Nanobody variants against PRTRC system protein C

The target is PRTRC system protein C from Burkholderiaceae.

Target sequence: MALEISLIKRVFMYHGTQFADPGPSLSIQQVQDVLSMAHPDIATAEIEQNEVRADGTVVYNVRRKVGQKG

Starting nanobody, numbered sequentially along the chain: QVQLVESGGGLVQAGGSLRLSCAASGSIGDIAVMGWYRQAPGKQRELVAAINSNGKKAYGDFVKGRFTISRGNAKNTVYLQMNSLSVEDTAVYYCAALASGKSVDLKRYWGQGTQVTVSS

Here is the predicted structure of the unmutated complex.
């Protein structure tokens, strides 16, 4: 049924580890807030869409920001 | 086997208060975050409150200071104190946990839900 298109499945990859979506209605900022409660480094990370899998799952990468004198 | 068991739901008059409890049982591993979501009929499940192992808290915008999440003395137990309830708070409230279990992946677990009904 096409009724569930608005409930896009998401997963978050951090350092090669897969984190489940903490809640499907959360904005990306809200996801970052909740995941940072598990891993504080995520609070200052960038969350970017990486790919869409064949089943429609959107994969996000959670990446640390590079320091300005990198 | 992991189970999250909610209690404390029920019928309450508008302006009233309820306290929800949730306990995680079984071999859930290290729990990074516990919290509460709610879902009214025909709506998406939305975050109410979350708390981490260090006691840091987060709340959904609609809470506006009316609800407080806390950790219990018992291991892997959280409470949600809900004050100043209104009809719009009527929903099934679900306990949730983010935990590693036996893998490095962080997984989300749900409870069965407890009904909160607010009458005028």
């Amino acid at each position: 049924m096409a009724l569930e298109i608005s409930l896009i499945k998401r997963v978050f990859m951090y350092h090669g580890t897969q984190f489940a979506d903490p809640g499907p209605s959360l904005s990306i900022q809200q996801v970052q807030d909740v995941l940072s409660m598990a891993h504080p480094d995520i609070a200052t990370a960038e969350i970017e869409q990486n790919e869409v899998r064949a089943d429609g799952t959107v994969v996000y990468n959670v990446r640390r920001k590079v320091g300005q004198k990198g | 086997q992991v189970q999250l068991v909610e209690s404390g739901g029920g019928l309450v008059q508008a302006g009233g208060s309820l306290r929800l409890s949730c306990a995680a049982s079984g071999s859930i591993g290290d729990i990074a975050v516990m919290g509460w979501y709610r879902q009214a009929p025909g709506k998406q499940r939305e975050l109410v409150a979350a708390i981490n192992s260090n006691g840091k808290k987060a709340y959904g915008d609609f809470v506006k200071g009316r609800f407080t999440i806390s950790r219990g003395n018992a291991k892997n137990t959280v409470y949600l104190q809900m004050n100043s309830l209104s009809v719009e708070d009527t929903a099934v409230y679900y306990c949730a946990a983010l935990a590693s279990g036996k893998s490095v992946d962080l997984k989300r677990y749900w409870g069965q839900g407890t009904q909160v009904t607010v009458s005028s």

Every structure and binding outcome here comes from computation, not from experiment.

1. Problem: The starting nanobody is the first reference, and its Val33, in CDR1, rests against target Met37 and Ala38. What does V33I do? Solution: The mutation is predicted to be harmful, so Val33 stays. The candidate cannot be placed reliably on the target, which leaves no contacts to compare, though there may be little room here for an extra carbon.

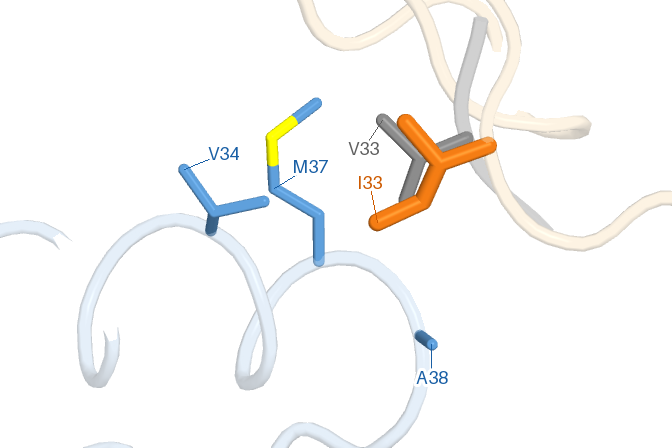
V33I beside target Val34, Met37 and Ala38, with the old side chain in gray, the new one in orange and target residues in blue. In every panel, a dashed line is a polar contact in that particular model; the text goes by what most predictions agree on, which may be fewer bonds.

2. Problem: Binder Ala32, also in CDR1, touches Ala38 on a target helix. How does A32F fare? Solution: This candidate is a far poorer predicted binder and is set aside. No dependable bound arrangement emerges, so a poor fit for the rigid aromatic ring is only a guess at the cause.

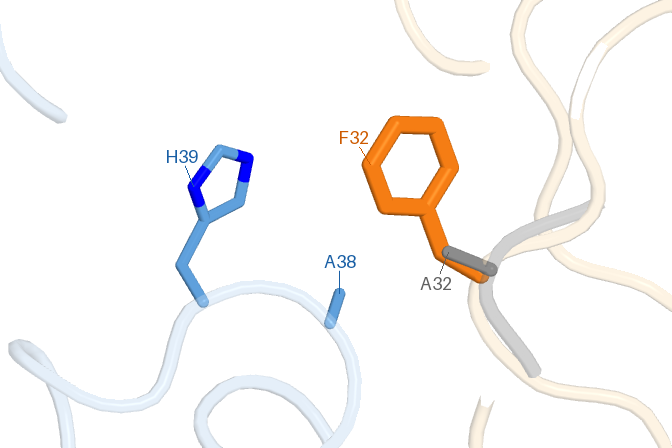
A32F laid onto the reference pose, with target Ala38 and His39.

3. Problem: A32Q replaces the same alanine, next to target Ala38, with a flexible polar side chain. What follows? Solution: The candidate is a better predicted binder and becomes the reference. Gln32 still lies against target Ala38 and gains no new partner. Its longer side chain may cover that surface more fully while leaving the amide exposed to water.

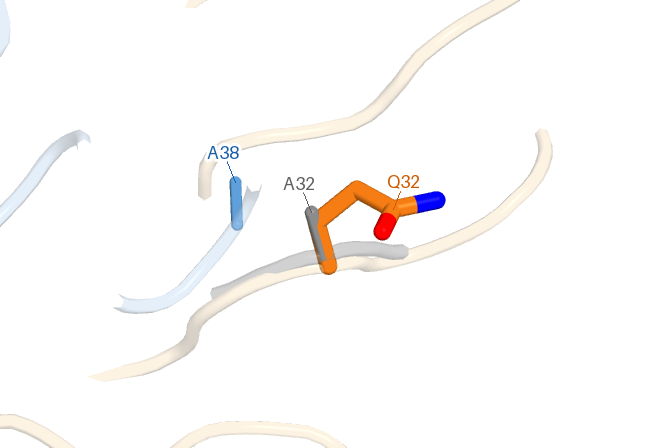
A32Q shown with target Ala38.

4. Problem: In CDR2 of the reference, Ala58 contacts target Met37. What is the effect of A58L? Solution: The mutation is predicted to be helpful and joins Gln32 in the reference. Leu58 keeps the contact with Met37 and also reaches target Asp33 and Val34. Leucine probably fills space along the helix that alanine leaves open, burying more nonpolar surface.

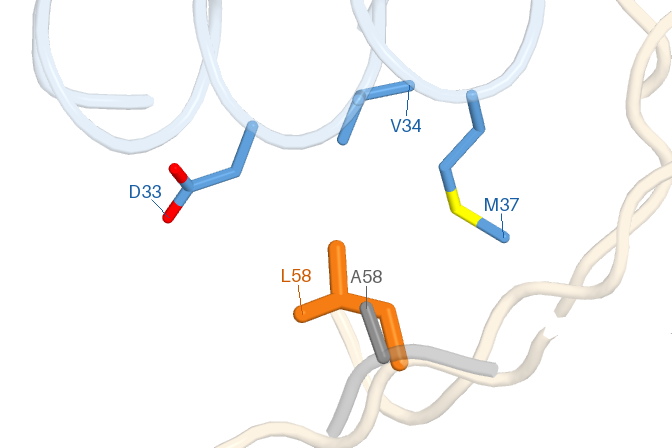
A58L shown with target Asp33, Val34 and Met37.

5. Problem: Binder Asn52, in CDR2, lies against target Met37 and hydrogen bonds to its backbone. How does N52Y compare? Solution: It gives a much poorer predicted binder, and Asn52 is retained. The candidate's position on the target is too uncertain to read contacts from. A plausible explanation is that this site suits a compact polar group, and tyrosine is much larger.

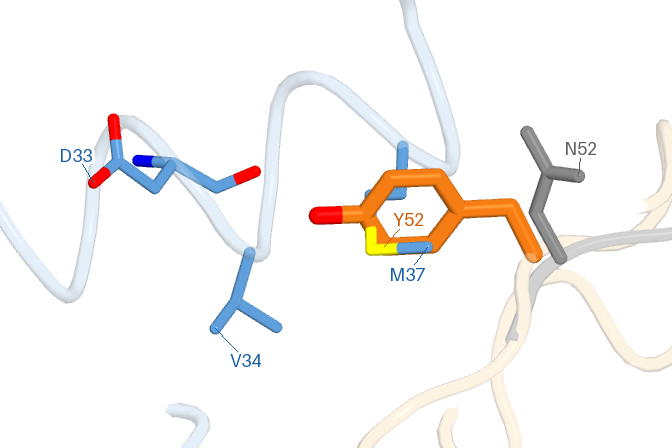
N52Y laid onto the reference pose, with target Asp33, Val34 and Met37.

6. Problem: The neighboring CDR2 residue, Ile51, only grazes target Met37. What happens with I51T? Solution: The mutation is predicted to be harmless, but it offers no clear gain, so the reference keeps Ile51. Thr51 makes the same marginal contact. This side chain seems to contribute little directly to the interface, which would explain why a smaller, more polar one is tolerated.

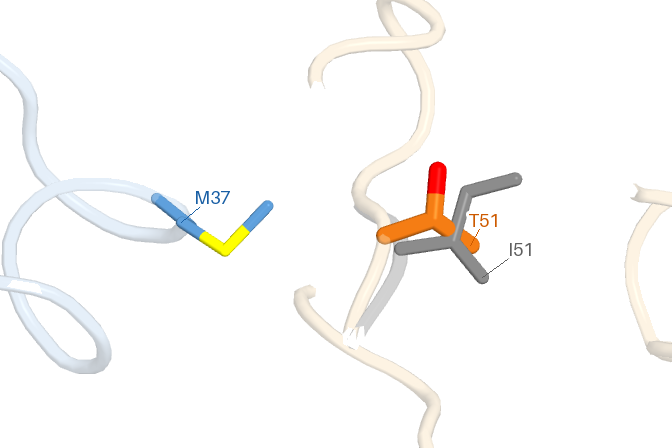
I51T shown with target Met37.

7. Problem: Binder Arg108, in CDR3, hydrogen bonds to the backbone of target Asp21 and leans on Pro22. What does R108L do? Solution: It is predicted to be very harmful and is not kept. Leu108 still meets target Pro22, but the hydrogen bond is gone. Binder Leu98 also loses its contact with Pro22, while framework Tyr37 shifts its packing from target Leu26 to Pro22. Arginine likely helps position this target loop through a bond that leucine's side chain cannot make.

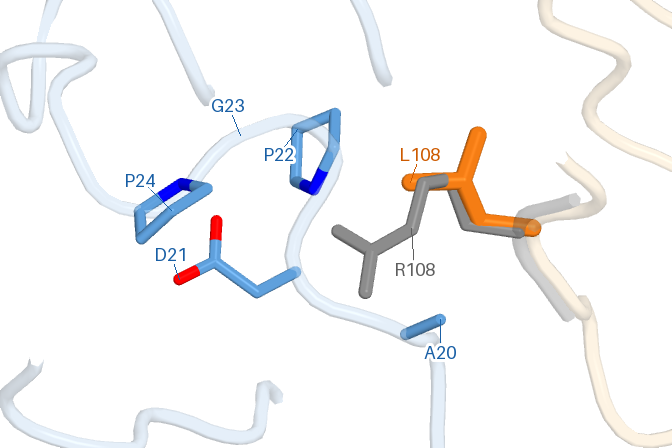
R108L shown with target Ala20, Asp21, Pro22, Gly23 and Pro24.

8. Problem: Leu106, in CDR3, forms backbone-to-backbone hydrogen bonds with target Gln18 and Ala20 and nestles against target Phe19 and Ala38. How does L106R fare? Solution: The candidate is a far poorer predicted binder, leaving the reference unchanged. Arg106 merely brushes target Ala20, the backbone pairing disappears, and binder Leu98 loses target Pro22. A long, charged side chain probably cannot settle on the nonpolar patch, and it may pull the backbone away with it.

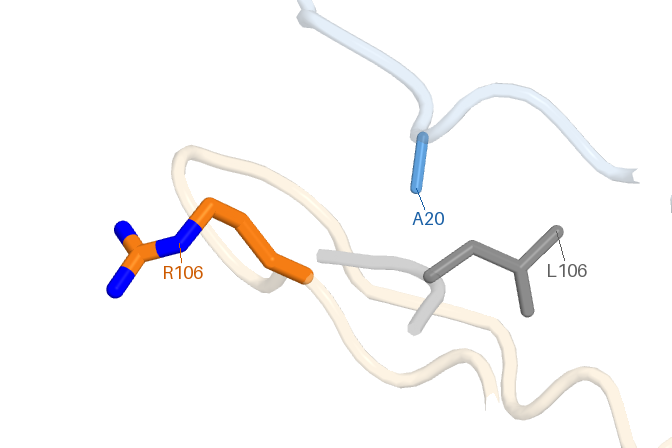
L106R with target Ala20, the reference binder laid onto the candidate's pose.

9. Problem: Binder Asn52 touches target Met37 and bonds to its backbone. What comes of N52R, which brings a different hydrogen bond donor? Solution: This mutation is predicted to be strongly harmful, and Asn52 stays. Arg52 keeps both the bond and the packing with Met37, so the contacts do not explain the drop. Arginine's length, flexibility or charge may be costly where a small neutral amide fits.

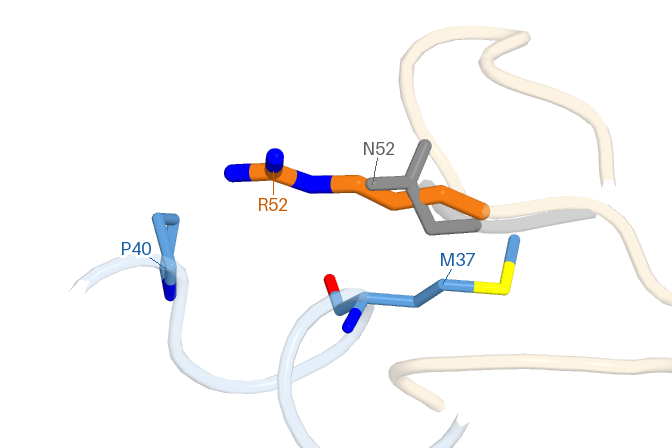
N52R shown with target Met37 and Pro40.

10. Problem: Binder Leu98, in CDR3, sits against target Pro22. What is the effect of L98F? Solution: The result is a poorer predicted binder, which is not carried forward. Phe98 retains Pro22 and adds target Val34, so the wider contact brings no benefit. Perhaps the ring fits less comfortably than leucine between the target's loop and helix.

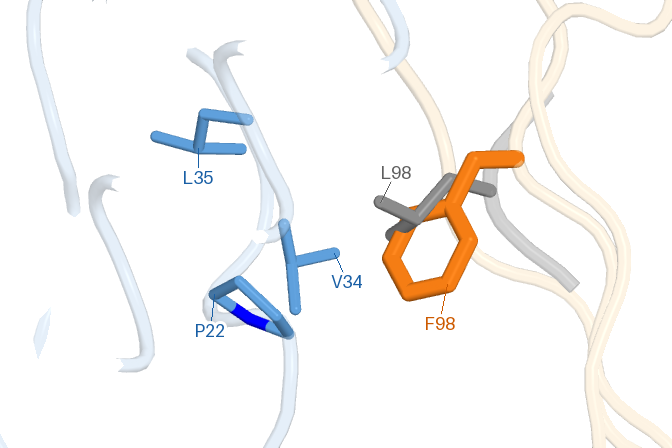
L98F shown with target Pro22, Val34 and Leu35.

11. Problem: Lys56, in CDR2, makes only glancing contact with target Met37. How does K56M compare? Solution: It is predicted to be harmful, so Lys56 remains. Met56 is just as peripheral, and elsewhere binder Arg108 gains packing against target Asp21. Neither observation accounts for the result, although a charged residue may simply suit the edge of the interface better.

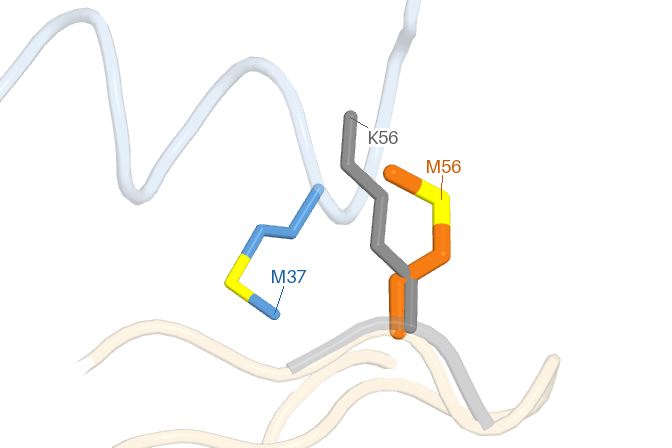
K56M shown with target Met37.

12. Problem: Binder Arg108 bonds to the backbone of target Asp21 and contacts Pro22. What happens when R108Y puts an aromatic side chain there? Solution: The candidate is a much poorer predicted binder and is dropped. Tyr108 touches target Pro22 but makes no bond to Asp21, and binder Leu98 again loses Pro22. Leucine and tyrosine share these losses, which suggests that packing on the proline cannot replace arginine's hydrogen bond.

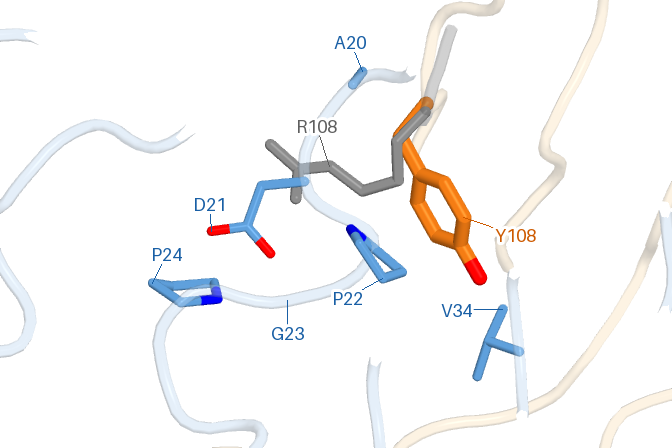
R108Y shown with target Ala20, Asp21, Pro22, Gly23, Pro24 and Val34.

13. Problem: Binder Leu58 spans target Asp33, Val34 and Met37. What does L58W do? Solution: The mutation is predicted to be very harmful, and the reference keeps leucine. Modelling yields no trustworthy placement for this candidate. The space that accepts leucine may be too small for tryptophan's double ring.

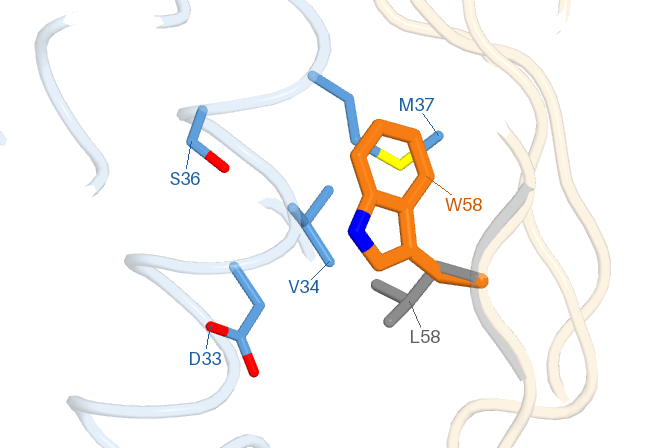
L58W laid onto the reference pose, with target Asp33, Val34, Ser36 and Met37.

14. Problem: Gln32, in CDR1 of the reference, lies against target Ala38. How does Q32I fare? Solution: It makes a poorer predicted binder, so Gln32 stays. Ile32 also touches Ala38, and the contacts alone do not separate the two. Taken with the alanine and phenylalanine results, this suggests a preference for a flexible polar side chain over a nonpolar one.

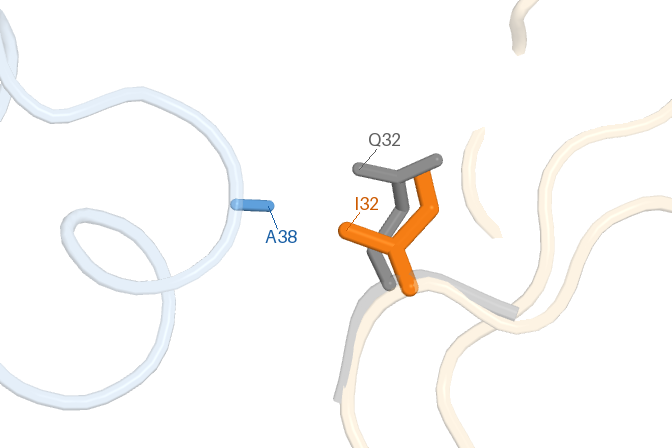
Q32I shown with target Ala38.

15. Problem: Binder Ile51 scarcely reaches target Met37. What follows from I51F? Solution: This mutation is predicted to be harmful and is left out. Phe51 has the same faint contact, so the interface offers no direct explanation. Since the smaller threonine is tolerated, the ring may disturb the nanobody's own packing around CDR2.

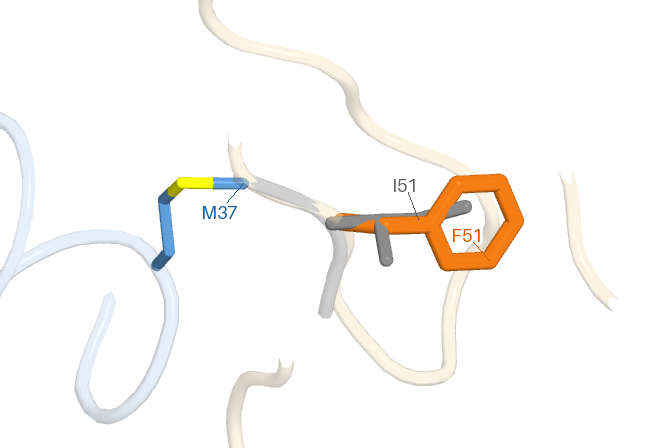
I51F shown with target Met37.

16. Problem: L58V shortens the CDR2 side chain that meets target Asp33, Val34 and Met37. What is its effect? Solution: The candidate is a poorer predicted binder, and Leu58 is retained. Val58 reaches only Met37, as alanine does, although binder Asp105 gains a contact with target Gln18. Of the residues tried at position 58, leucine appears to have the reach to cover the helix without excess bulk.

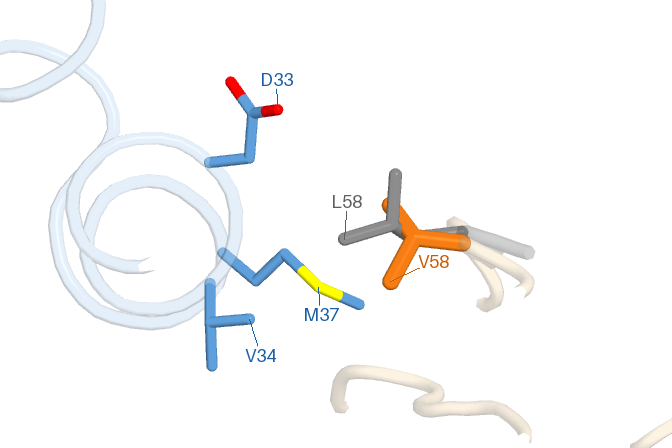
L58V shown with target Asp33, Val34 and Met37.

17. Problem: Binder Val104, in CDR3, rests on Thr17 in a target strand. What happens when V104G removes its side chain? Solution: The mutation is predicted to be helpful, and this candidate becomes the reference. Gly104 only skims target Thr17 and Phe19, so added packing does not explain the gain. Glycine's backbone freedom may let CDR3 lie more easily along the strand, where binder Leu106 makes its hydrogen bonds.

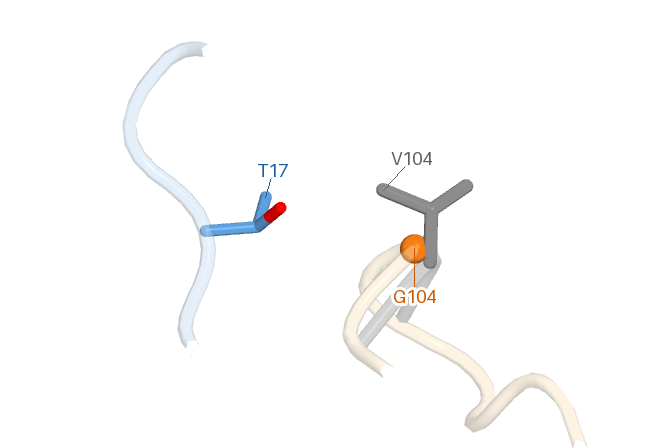
V104G shown with target Thr17.

The best design of the series carries A32Q, A58L and V104G. It is a far better predicted binder than the starting nanobody, and its interface is modelled with confidence.

Final sequence: QVQLVESGGGLVQAGGSLRLSCAASGSIGDIQVMGWYRQAPGKQRELVAAINSNGKKLYGDFVKGRFTISRGNAKNTVYLQMNSLSVEDTAVYYCAALASGKSGDLKRYWGQGTQVTVSS

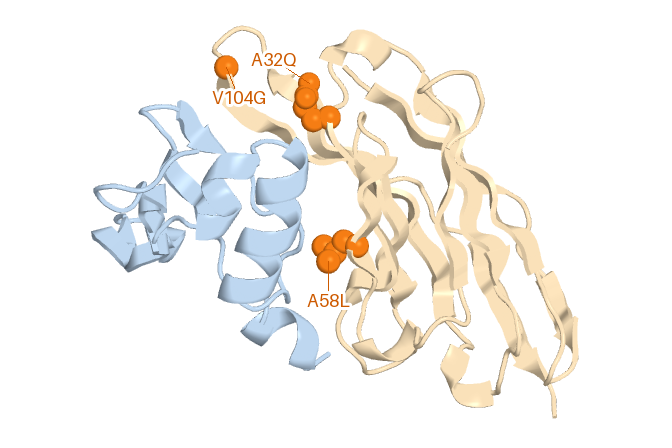
The whole final complex, with the target in pale blue, the binder in pale orange and the side chains that differ from the start as orange spheres.

Along the target's strand and the loop after it, the predictions favor a CDR3 that combines hydrogen bonds to the target backbone with nonpolar packing. Binder Leu106 pairs with target Gln18 and Ala20 while covering Phe19 and Ala38. Binder Arg108 supplies a long donor that reaches the backbone of target Asp21. Leucine is preferred to phenylalanine at binder position 98, beside target Pro22, and glycine to valine at 104. The framework adds contacts that no mutation tests, with Tyr37 bonding to the backbone of target Pro22, and binder Gln44 and Arg45 meeting target Ser25.

On the target helix around Met37 and Ala38, the predictions favor closely matched size. The preferred binder residues are a flexible, polar glutamine at 32, a small valine at 33, a compact, hydrogen-bonding asparagine at 52 and a medium-sized, nonpolar leucine at 58. At the margin, position 51 accepts isoleucine or threonine, and 56 does better with lysine than with methionine.

The predictions weigh most heavily against aromatic rings at binder positions 32, 52 and 58, arginine at 52 or 106, and replacements of Arg108 that give up its hydrogen bond.